# Nanobody design against UPF0434 protein F2645_08485

The target was UPF0434 protein F2645_08485 from an Actinomycetes bacterium.

Target sequence, possibly a single domain: MNIDPALLTILACPEDKGPLWFVESENLLFNPRLQRLYPVIDGIPVMLIQESSAVTDTEAQRLQGIITSQGLNPTF

Starting nanobody, numbered sequentially along its chain: QVKLEESGGGLVQAGGSLRLSCAASGRTSSIDITGWFRQTPGKERELVAAIYLEDGYTHYADSVKGRFTISRDNAKSTVYLQMNSLKPEDTAVYYCAAVPLSESKIYWGPGTQVTVSS

Computed backbone of the complex, before any changes:
């Protein structure tokens, strides 16, 4: 399910307040600065620090590769 | 349930100013983010400004940065958009938006027209 595009433009990381990248194929919002991801479940972003996950450097590089190859833009 | 009502729109000459207000009623304590979007015919709504109500963090679209200021009055459950140095390209319907993150939904006001003449 897709996030409402308008909702996507207003979202910031709850921890550092910086932009996030929506990786639609993975159903997640990614913070590359803190290497954290926030799940998107049925089009609903779970914007809670306690529900976020840290990722390994390898996974962060993989996600950054998707962002770069697909030309994904940040939420802002 | 959250209800939003905008006011303050109208016709203004380029270089002028307007102040929009958005009054929220209902379950206003659940709102985490309030903001303003705008829309011209045939285009999608675009974010203009947002404010995070807990800590006062603000964010602006590049096209309005330095000219528009979003602010809040939590005692009145009201959010404002001060629009200065208005340009004809700012002409749009401006919508107040409220986001309770627990619902992952945007509540919208009915919109107010802002028209900037050259």
């Amino acid at each position: 399910m897709n996030i409402d595009p308008a909702l996507l433009t207003i979202l910031a990381c709850p921890e550092d307040k910086g932009p996030l990248w929506f990786v639609e194929s993975e159903n997640l919002l990614f913070n590359p600065r803190l290497q954290r991801l926030y799940p998107v479940i049925d089009g609903i972003p779970v914007m809670l620090i306690q529900e976020s996950s840290a990722v390994t450097d390898t996974e962060a590089q993989r996600l950054q590769g998707i962002i770069t190859s697909q030309g994904l833009n940040p939420t802002f | 349930q959250v209800k939003l009502e905008e006011s303050g729109g109208g016709l203004v000459q380029a270089g002028g100013s307007l102040r929009l207000s958005c009054a929220a009623s209902g379950r206003t304590s659940s709102i985490d983010i309030t903001g303003w979007f705008r829309q011209t015919p045939g285009k999608e709504r675009e974010l203009v400004a947002a404010i995070y109500l807990e800590d006062g963090y603000t964010h602006y679209a590049d096209s309005v940065k330095g000219r528009f200021t979003i602010s809040r009055d939590n005692a009145k459950s009201t959010v404002y958009l001060q629009m200065n140095s208005l340009k004809p390209e700012d002409t749009a319907v401006y919508y107040c938006a409220a986001v309770p993150l627990s619902e992952s939904k945007i509540y919208w006001g009915p919109g107010t027209q802002v028209t900037v003449s050259s």

All structures and binding outcomes here were predicted by computation, and none came from an experiment.

## Tyr57→Met + Val99→Met

Substituting methionine at binder positions 57 (CDR2) and 99 (CDR3) left computed binding about level with the starting design, which remained the running best. Met57 lost tyrosine's hydrogen bond to the backbone of target Lys17, but lay against that residue and target Ala12. Met99 met target Leu7 and Ile10, as valine had. Small packing gains elsewhere brought no net advantage.

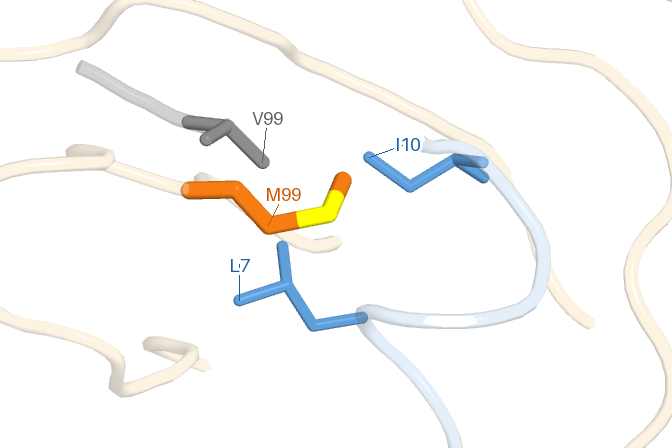
Val99→Met beside target Leu7 and Ile10, with the old side chain gray, the new one orange and target residues blue. Each close-up shows one of several predicted models, with close polar atoms joined by dashes; only those that persist from model to model count as bonds in the text.

## Ile33→Val + Tyr57→Phe

This pair made a better predicted binder and became the running best. In CDR1, the smaller Val33 still reached target Ile10, which also gained contact with the binder's framework Phe37. Phe57 gave up the hydrogen bond to target Lys17 and rested against target Ala12 and Lys17. A nonpolar ring plausibly suited alanine's methyl group and lysine's hydrocarbon stem, though this step alone could not divide the credit.

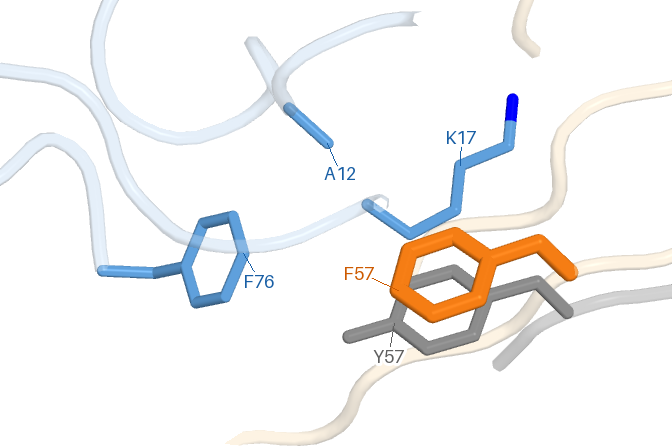
Tyr57→Phe with target Ala12, Lys17 and Phe76.

## Tyr52→Leu + Glu103→Met

Computed binding went down with these substitutions, and they were dropped. No reliable pose emerged. In the running best, CDR2 Tyr52 hydrogen-bonded to the backbone of target Ile10 and Ala12, whereas CDR3 Glu103 only grazed target Ile44. Leucine's side chain cannot form hydrogen bonds, making it the likelier cause.

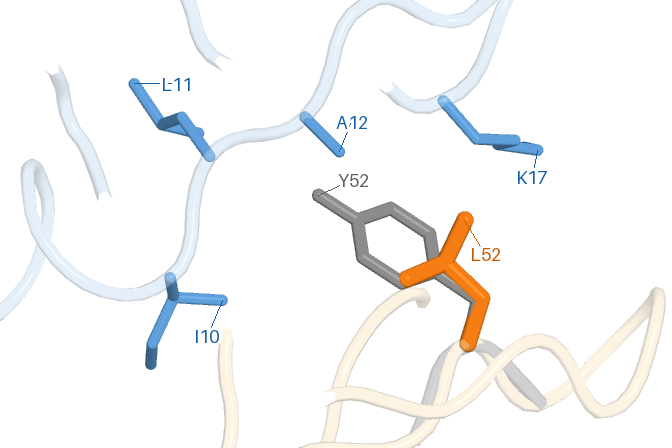
Tyr52→Leu, overlaid on the earlier pose, with target Ile10, Leu11, Ala12 and Lys17.

## Asp55→Glu + Phe57→Gly

The predicted effect of these CDR2 substitutions was negative, so the running best stood. Asp55 had formed a salt bridge with target Lys17, while Phe57 covered target Ala12 and Lys17. Glutamate kept the charge at a longer reach, and glycine removed the ring and added backbone flexibility. Either could have unsettled this patch, but the variant's placement was too uncertain to tell.

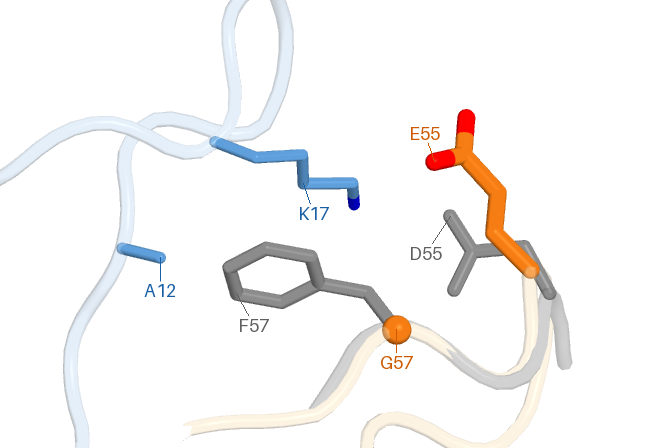
Asp55→Glu + Phe57→Gly, overlaid on the earlier pose, with target Ala12 and Lys17.

## Leu101→Val

Shortening this CDR3 side chain made no appreciable difference to computed binding, and leucine was retained. It had only brushed target Leu11, Ile44, Pro45 and Met47, and valine held no consistent contact. Binder Ser104 gained a hydrogen bond to the backbone of target Pro45, while binder Tyr52 lost its bond to target Ile10. These shifts may have offset each other.

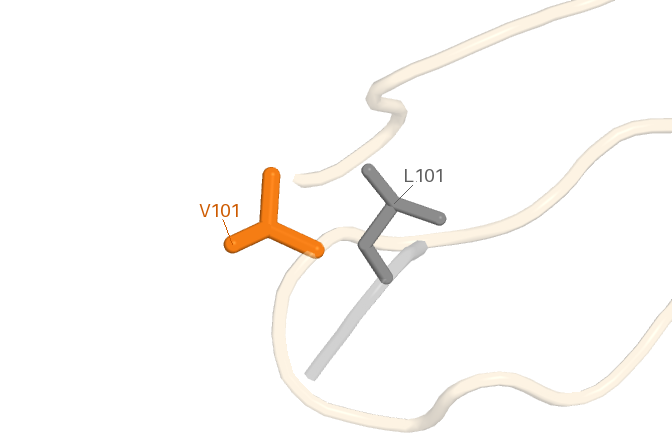
Leu101→Val, with the old binder overlaid on the new pose and no target residue near enough to draw.

## Phe57→Arg + Ser102→Pro + Ser104→Arg

This variant was expected to be a much weaker binder and was set aside. It had no dependable pose. Arg57 put a positive charge where the ring had met target Lys17, inviting repulsion. In CDR3, Arg104 replaced a small residue lying against target Ile44, and Pro102 constrained the backbone at the edge of that contact. Their separate effects were unknown.

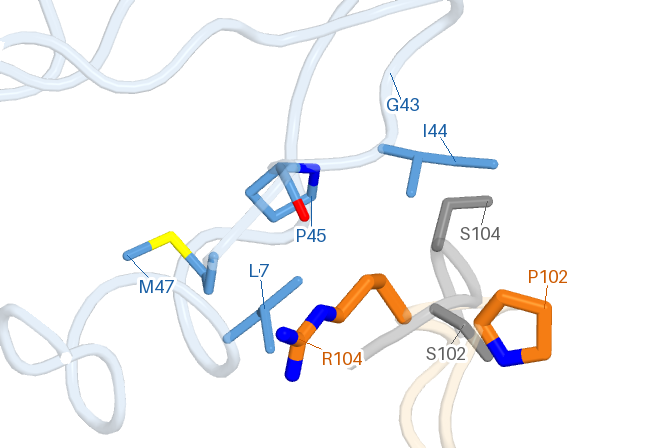
Ser102→Pro + Ser104→Arg, overlaid on the earlier pose, with target Leu7, Gly43, Ile44, Pro45 and Met47.

## Tyr52→Trp + His59→Val + Val99→Trp

Computed binding fell sharply, and none of the three substitutions was kept. Trp52 lacked tyrosine's hydrogen-bonding hydroxyl, Val59 shortened a CDR2 side chain that touched target Phe76, and Trp99 put a large ring where valine had fitted against target Leu7 and Ile10. Crowding was plausible, but there was no trustworthy pose to confirm it.

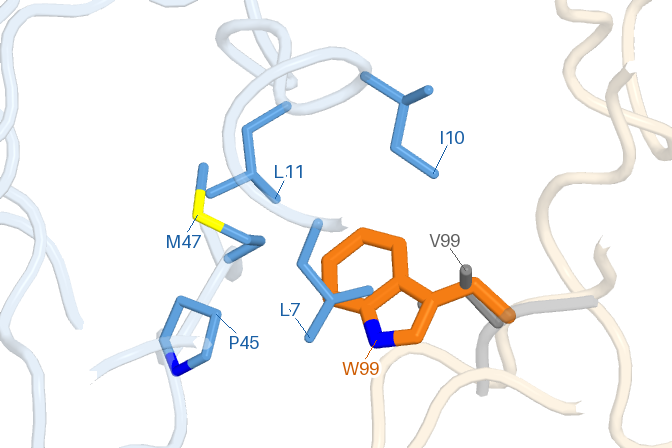
Val99→Trp with target Leu7, Ile10, Leu11, Pro45 and Met47.

## Phe57→Tyr

Restoring the original tyrosine gave a poorer predicted binder, so Phe57 stayed. The only difference was a hydroxyl on the ring beside target Ala12 and Lys17, yet the pose became uncertain. With binder Val33 present, phenylalanine was therefore preferred, perhaps because the hydroxyl's hydrogen bond did not repay the cost of shedding its water.

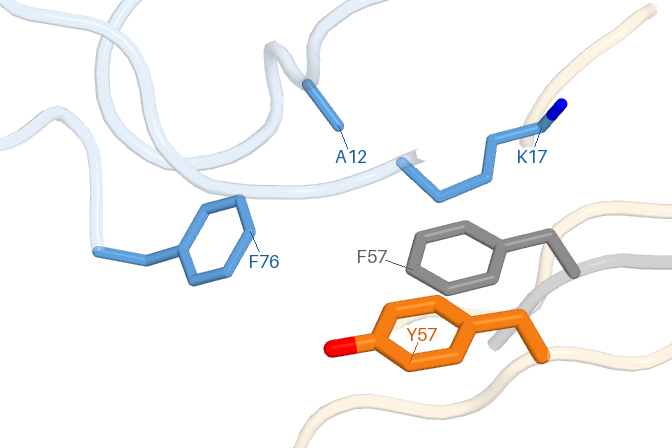
Phe57→Tyr with target Ala12, Lys17 and Phe76.

## Tyr52→Leu + Ile106→Val

The predicted effect was strongly negative, and the pair was discarded. Leu52 again removed the group that hydrogen-bonded to the target backbone, while Val106 trimmed a CDR3 side chain resting on target Ala6 and Leu7 in the helix. Losing grip at both sites could explain the large drop, though the complex could not be modelled reliably.

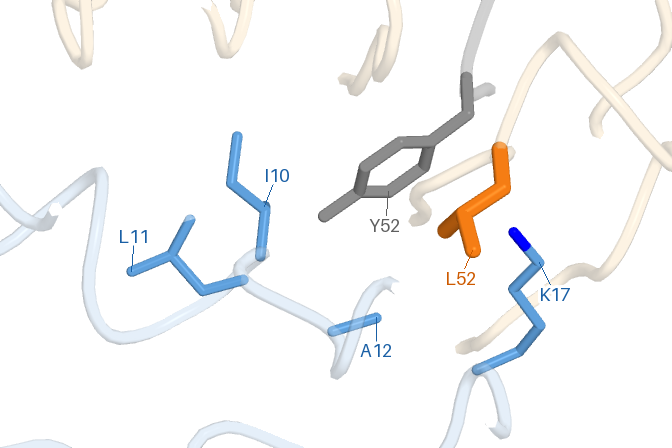
Tyr52→Leu with target Ile10, Leu11, Ala12 and Lys17.

## Asp55→Asn + Leu101→Val

This combination was expected to bind more weakly than the running best and was not adopted. Its pose was unresolved. Because Val101 alone had been neutral in the same background, suspicion fell on Asn55, which resembled aspartate in shape but lacked the charge for a salt bridge with target Lys17.

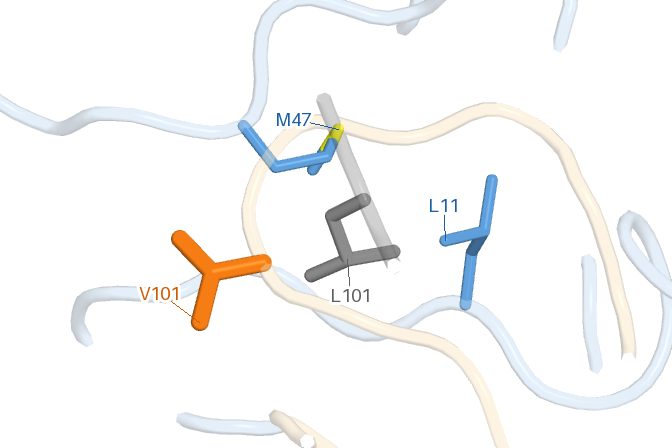
Leu101→Val with target Leu11 and Met47.

## Asp55→Asn + Phe57→Trp + Ser102→Ala

Computed binding declined with this set, leaving the running best unchanged. Asn55 made only glancing contact with target Lys17 in place of the salt bridge. Trp57 met target Phe76 instead of Ala12 and Lys17, and Ala102 lost serine's faint contact with target Ile44. The loosened hold on the lysine was the likeliest explanation.

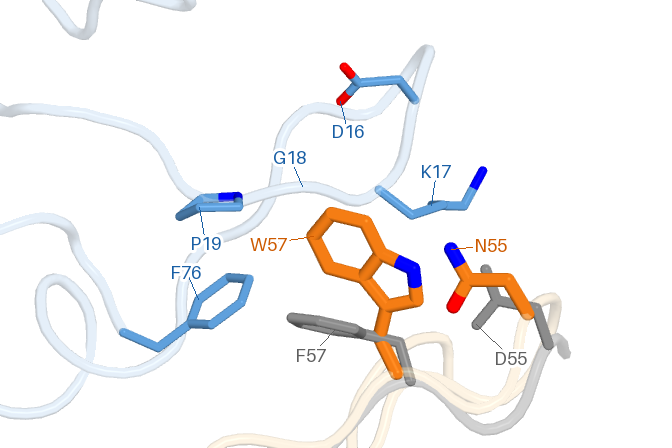
Asp55→Asn + Phe57→Trp, with the old binder overlaid on the new pose, near target Asp16, Lys17 and Phe76.

## His59→Ile

This single CDR2 substitution produced a far better predicted binder, which became the running best. Histidine had contacted target Phe76, whereas isoleucine reached both Phe76 and Ile10 of the target. Binder Phe57 also gained contact with target Phe76, although binder Phe37 lost touch with target Ile10. Replacing a polar ring with a branched hydrocarbon appeared to join these nonpolar groups into one cluster.

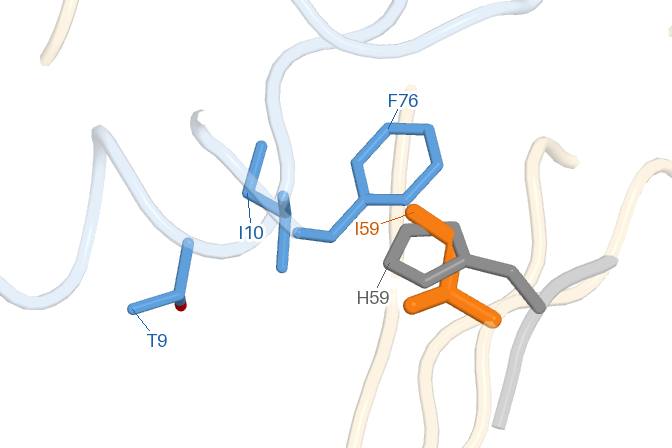
His59→Ile with target Thr9, Ile10 and Phe76.

## Leu101→Val + Lys105→Arg

Computed binding dropped steeply with these CDR3 substitutions, and the running best was retained. Val101 lost leucine's light contacts with the target's nonpolar surface around Leu11 and Pro45, and neither lysine nor arginine at 105 engaged the target consistently. Binder Phe57 left target Ala12, while binder Val99 gained target Leu7. These modest shifts did not explain so large a loss.

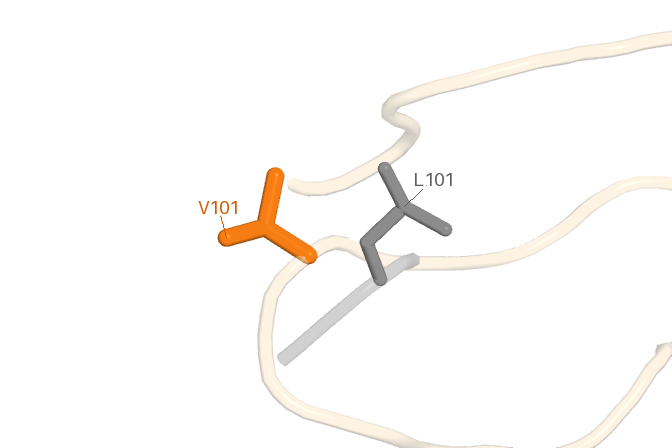
Leu101→Val, with the old binder overlaid on the new pose and no target residue within drawing range.

## Tyr52→Trp + Leu101→Ile + Glu103→Trp

The result was a much poorer predicted binder, and it was not carried forward. Trp103 spread across target Leu7, Ile10, Leu11, Pro45 and Met47, while Ile101 made no lasting contact. Trp52 lay against target Ile10 and Ala12 without tyrosine's hydrogen bonds. Binder Val33 and Ala50 also lost target Ile10, and binder Phe57 lost target Ala12. The broad new hydrophobic contact apparently could not compensate for the disturbed central interactions.

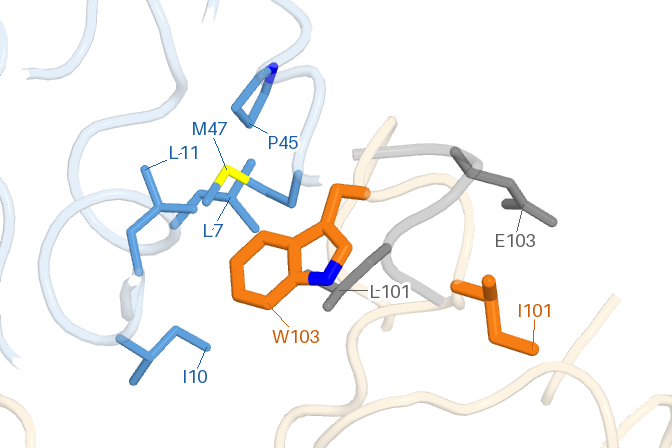
Leu101→Ile + Glu103→Trp, with the old binder overlaid on the new pose, beside target Leu7, Ile10, Leu11, Pro45 and Met47.

## Pro100→Ile + Leu101→Val + Lys105→Arg

Computed binding rose greatly, and all three substitutions entered the running best. Val101 now sat against target Leu11 and Met47, Arg105 skimmed target Leu7, and binder Ile106 exchanged target Leu7 for Asp4. Ile100, like the proline before it, had no stable target contact.

Yet Pro100→Ile was all that separated this variant from the much poorer Leu101→Val + Lys105→Arg. Its benefit in this background was probably indirect: removing proline's backbone constraint may have let CDR3 settle and bring Val101 onto the target.

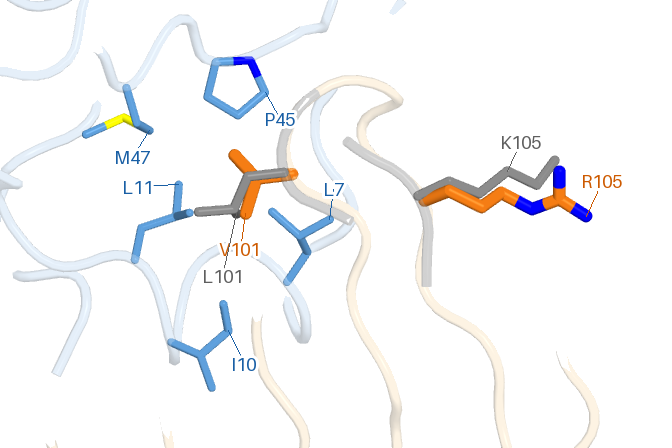
Leu101→Val + Lys105→Arg with target Leu7, Ile10, Leu11, Pro45 and Met47.

## Val101→Phe + Ser104→Tyr

The predicted effect of these two aromatics was large and negative, so neither was kept. Phe101 retained target Leu11 but lost Met47. Tyr104 stayed against target Ile44 but lacked serine's hydrogen bond to the backbone of target Gly43. Binder Val99 also lost target Ile10, suggesting that the added bulk had displaced the loop.

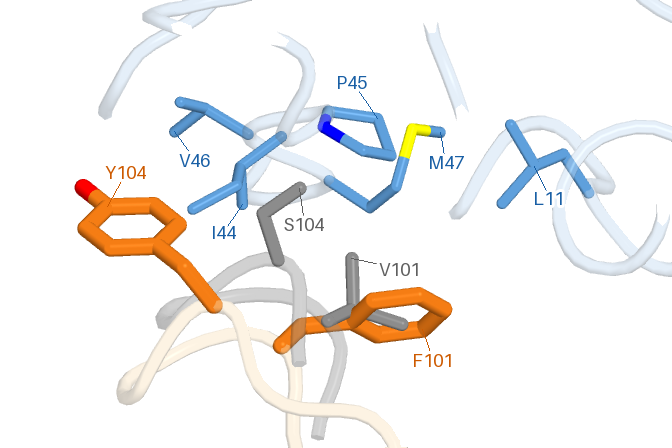
Val101→Phe + Ser104→Tyr, with the old binder overlaid on the new pose, near target Leu11, Ile44, Pro45 and Met47.

## Ile106→Leu

Computed binding was essentially unchanged by this swap, and Ile106 remained. Leucine preserved the contacts with target Asp4 and Ala6 and added target Leu7. The position seemed to accept either isomer, with no evident reward for the extra contact.

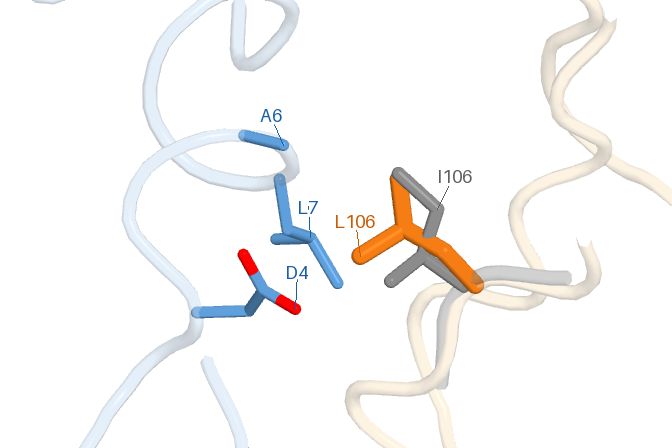
Ile106→Leu with target Asp4, Ala6 and Leu7.

## Tyr52→Arg + Phe57→Trp

This variant was expected to be a far weaker binder and did not replace the running best. No convincing pose was found. Arg52 replaced the tyrosine bonded to the backbone of target Ile10 and Ala12 and brought positive charge near target Lys17. Trp57 enlarged a ring already fitted among target Ala12, Lys17 and Phe76. Either could have contributed.

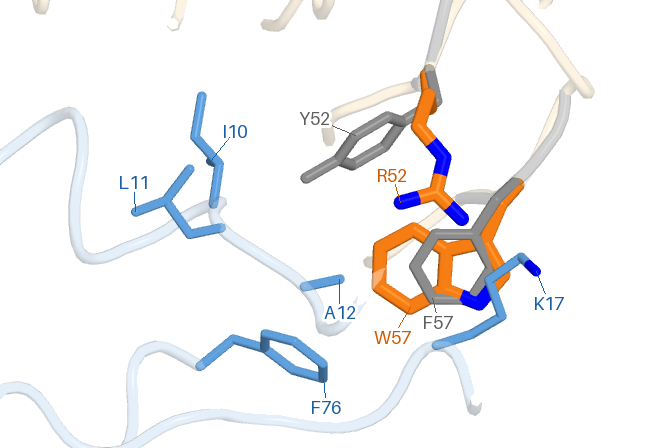
Tyr52→Arg + Phe57→Trp with target Ile10, Leu11, Ala12, Lys17 and Phe76.

## The final design

The overall best carried Ile33→Val + Tyr57→Phe + His59→Ile + Pro100→Ile + Leu101→Val + Lys105→Arg. It was a far better predicted binder than the starting design, and its interface was modelled with confidence.

Final sequence: QVKLEESGGGLVQAGGSLRLSCAASGRTSSIDVTGWFRQTPGKERELVAAIYLEDGFTIYADSVKGRFTISRDNAKSTVYLQMNSLKPEDTAVYYCAAVIVSESRIYWGPGTQVTVSS

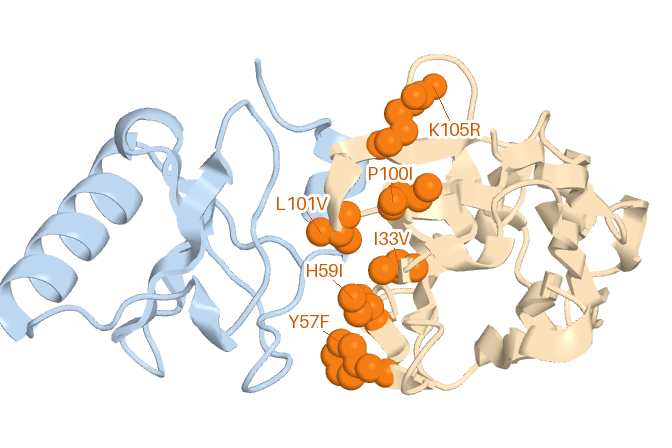
The whole final complex, with the target pale blue, the binder pale orange and side chains that differ from the start as orange spheres.

## What the predictions favored for this target

The predictions favored a closely fitted nonpolar surface around the target's helix. Binder Val33, Leu47, Ala50, Ile59 and Val99 surrounded target Ile10, while binder Phe37, Ile106 and Trp108 covered target Ala6. The clearest gain from a lone substitution came from Ile59, which linked target Ile10 and Phe76. Beside it, binder position 57 did best with phenylalanine.

The favored polar contacts were binder Tyr52 to the backbone of target Ile10 and Ala12, binder Asp55 to target Lys17, and binder Ser104 to the backbone of target Gly43. Every variant replacing one of these binder residues lowered computed binding, though each carried other substitutions too.

In CDR3, the predictions favored compact Val101 against target Leu11 and Met47 when accompanied by Ile100 and Arg105, and accepted isoleucine or leucine at 106. They argued against bulky aromatics in this loop, tryptophan at binder positions 52 or 57, and positive charge near target Lys17.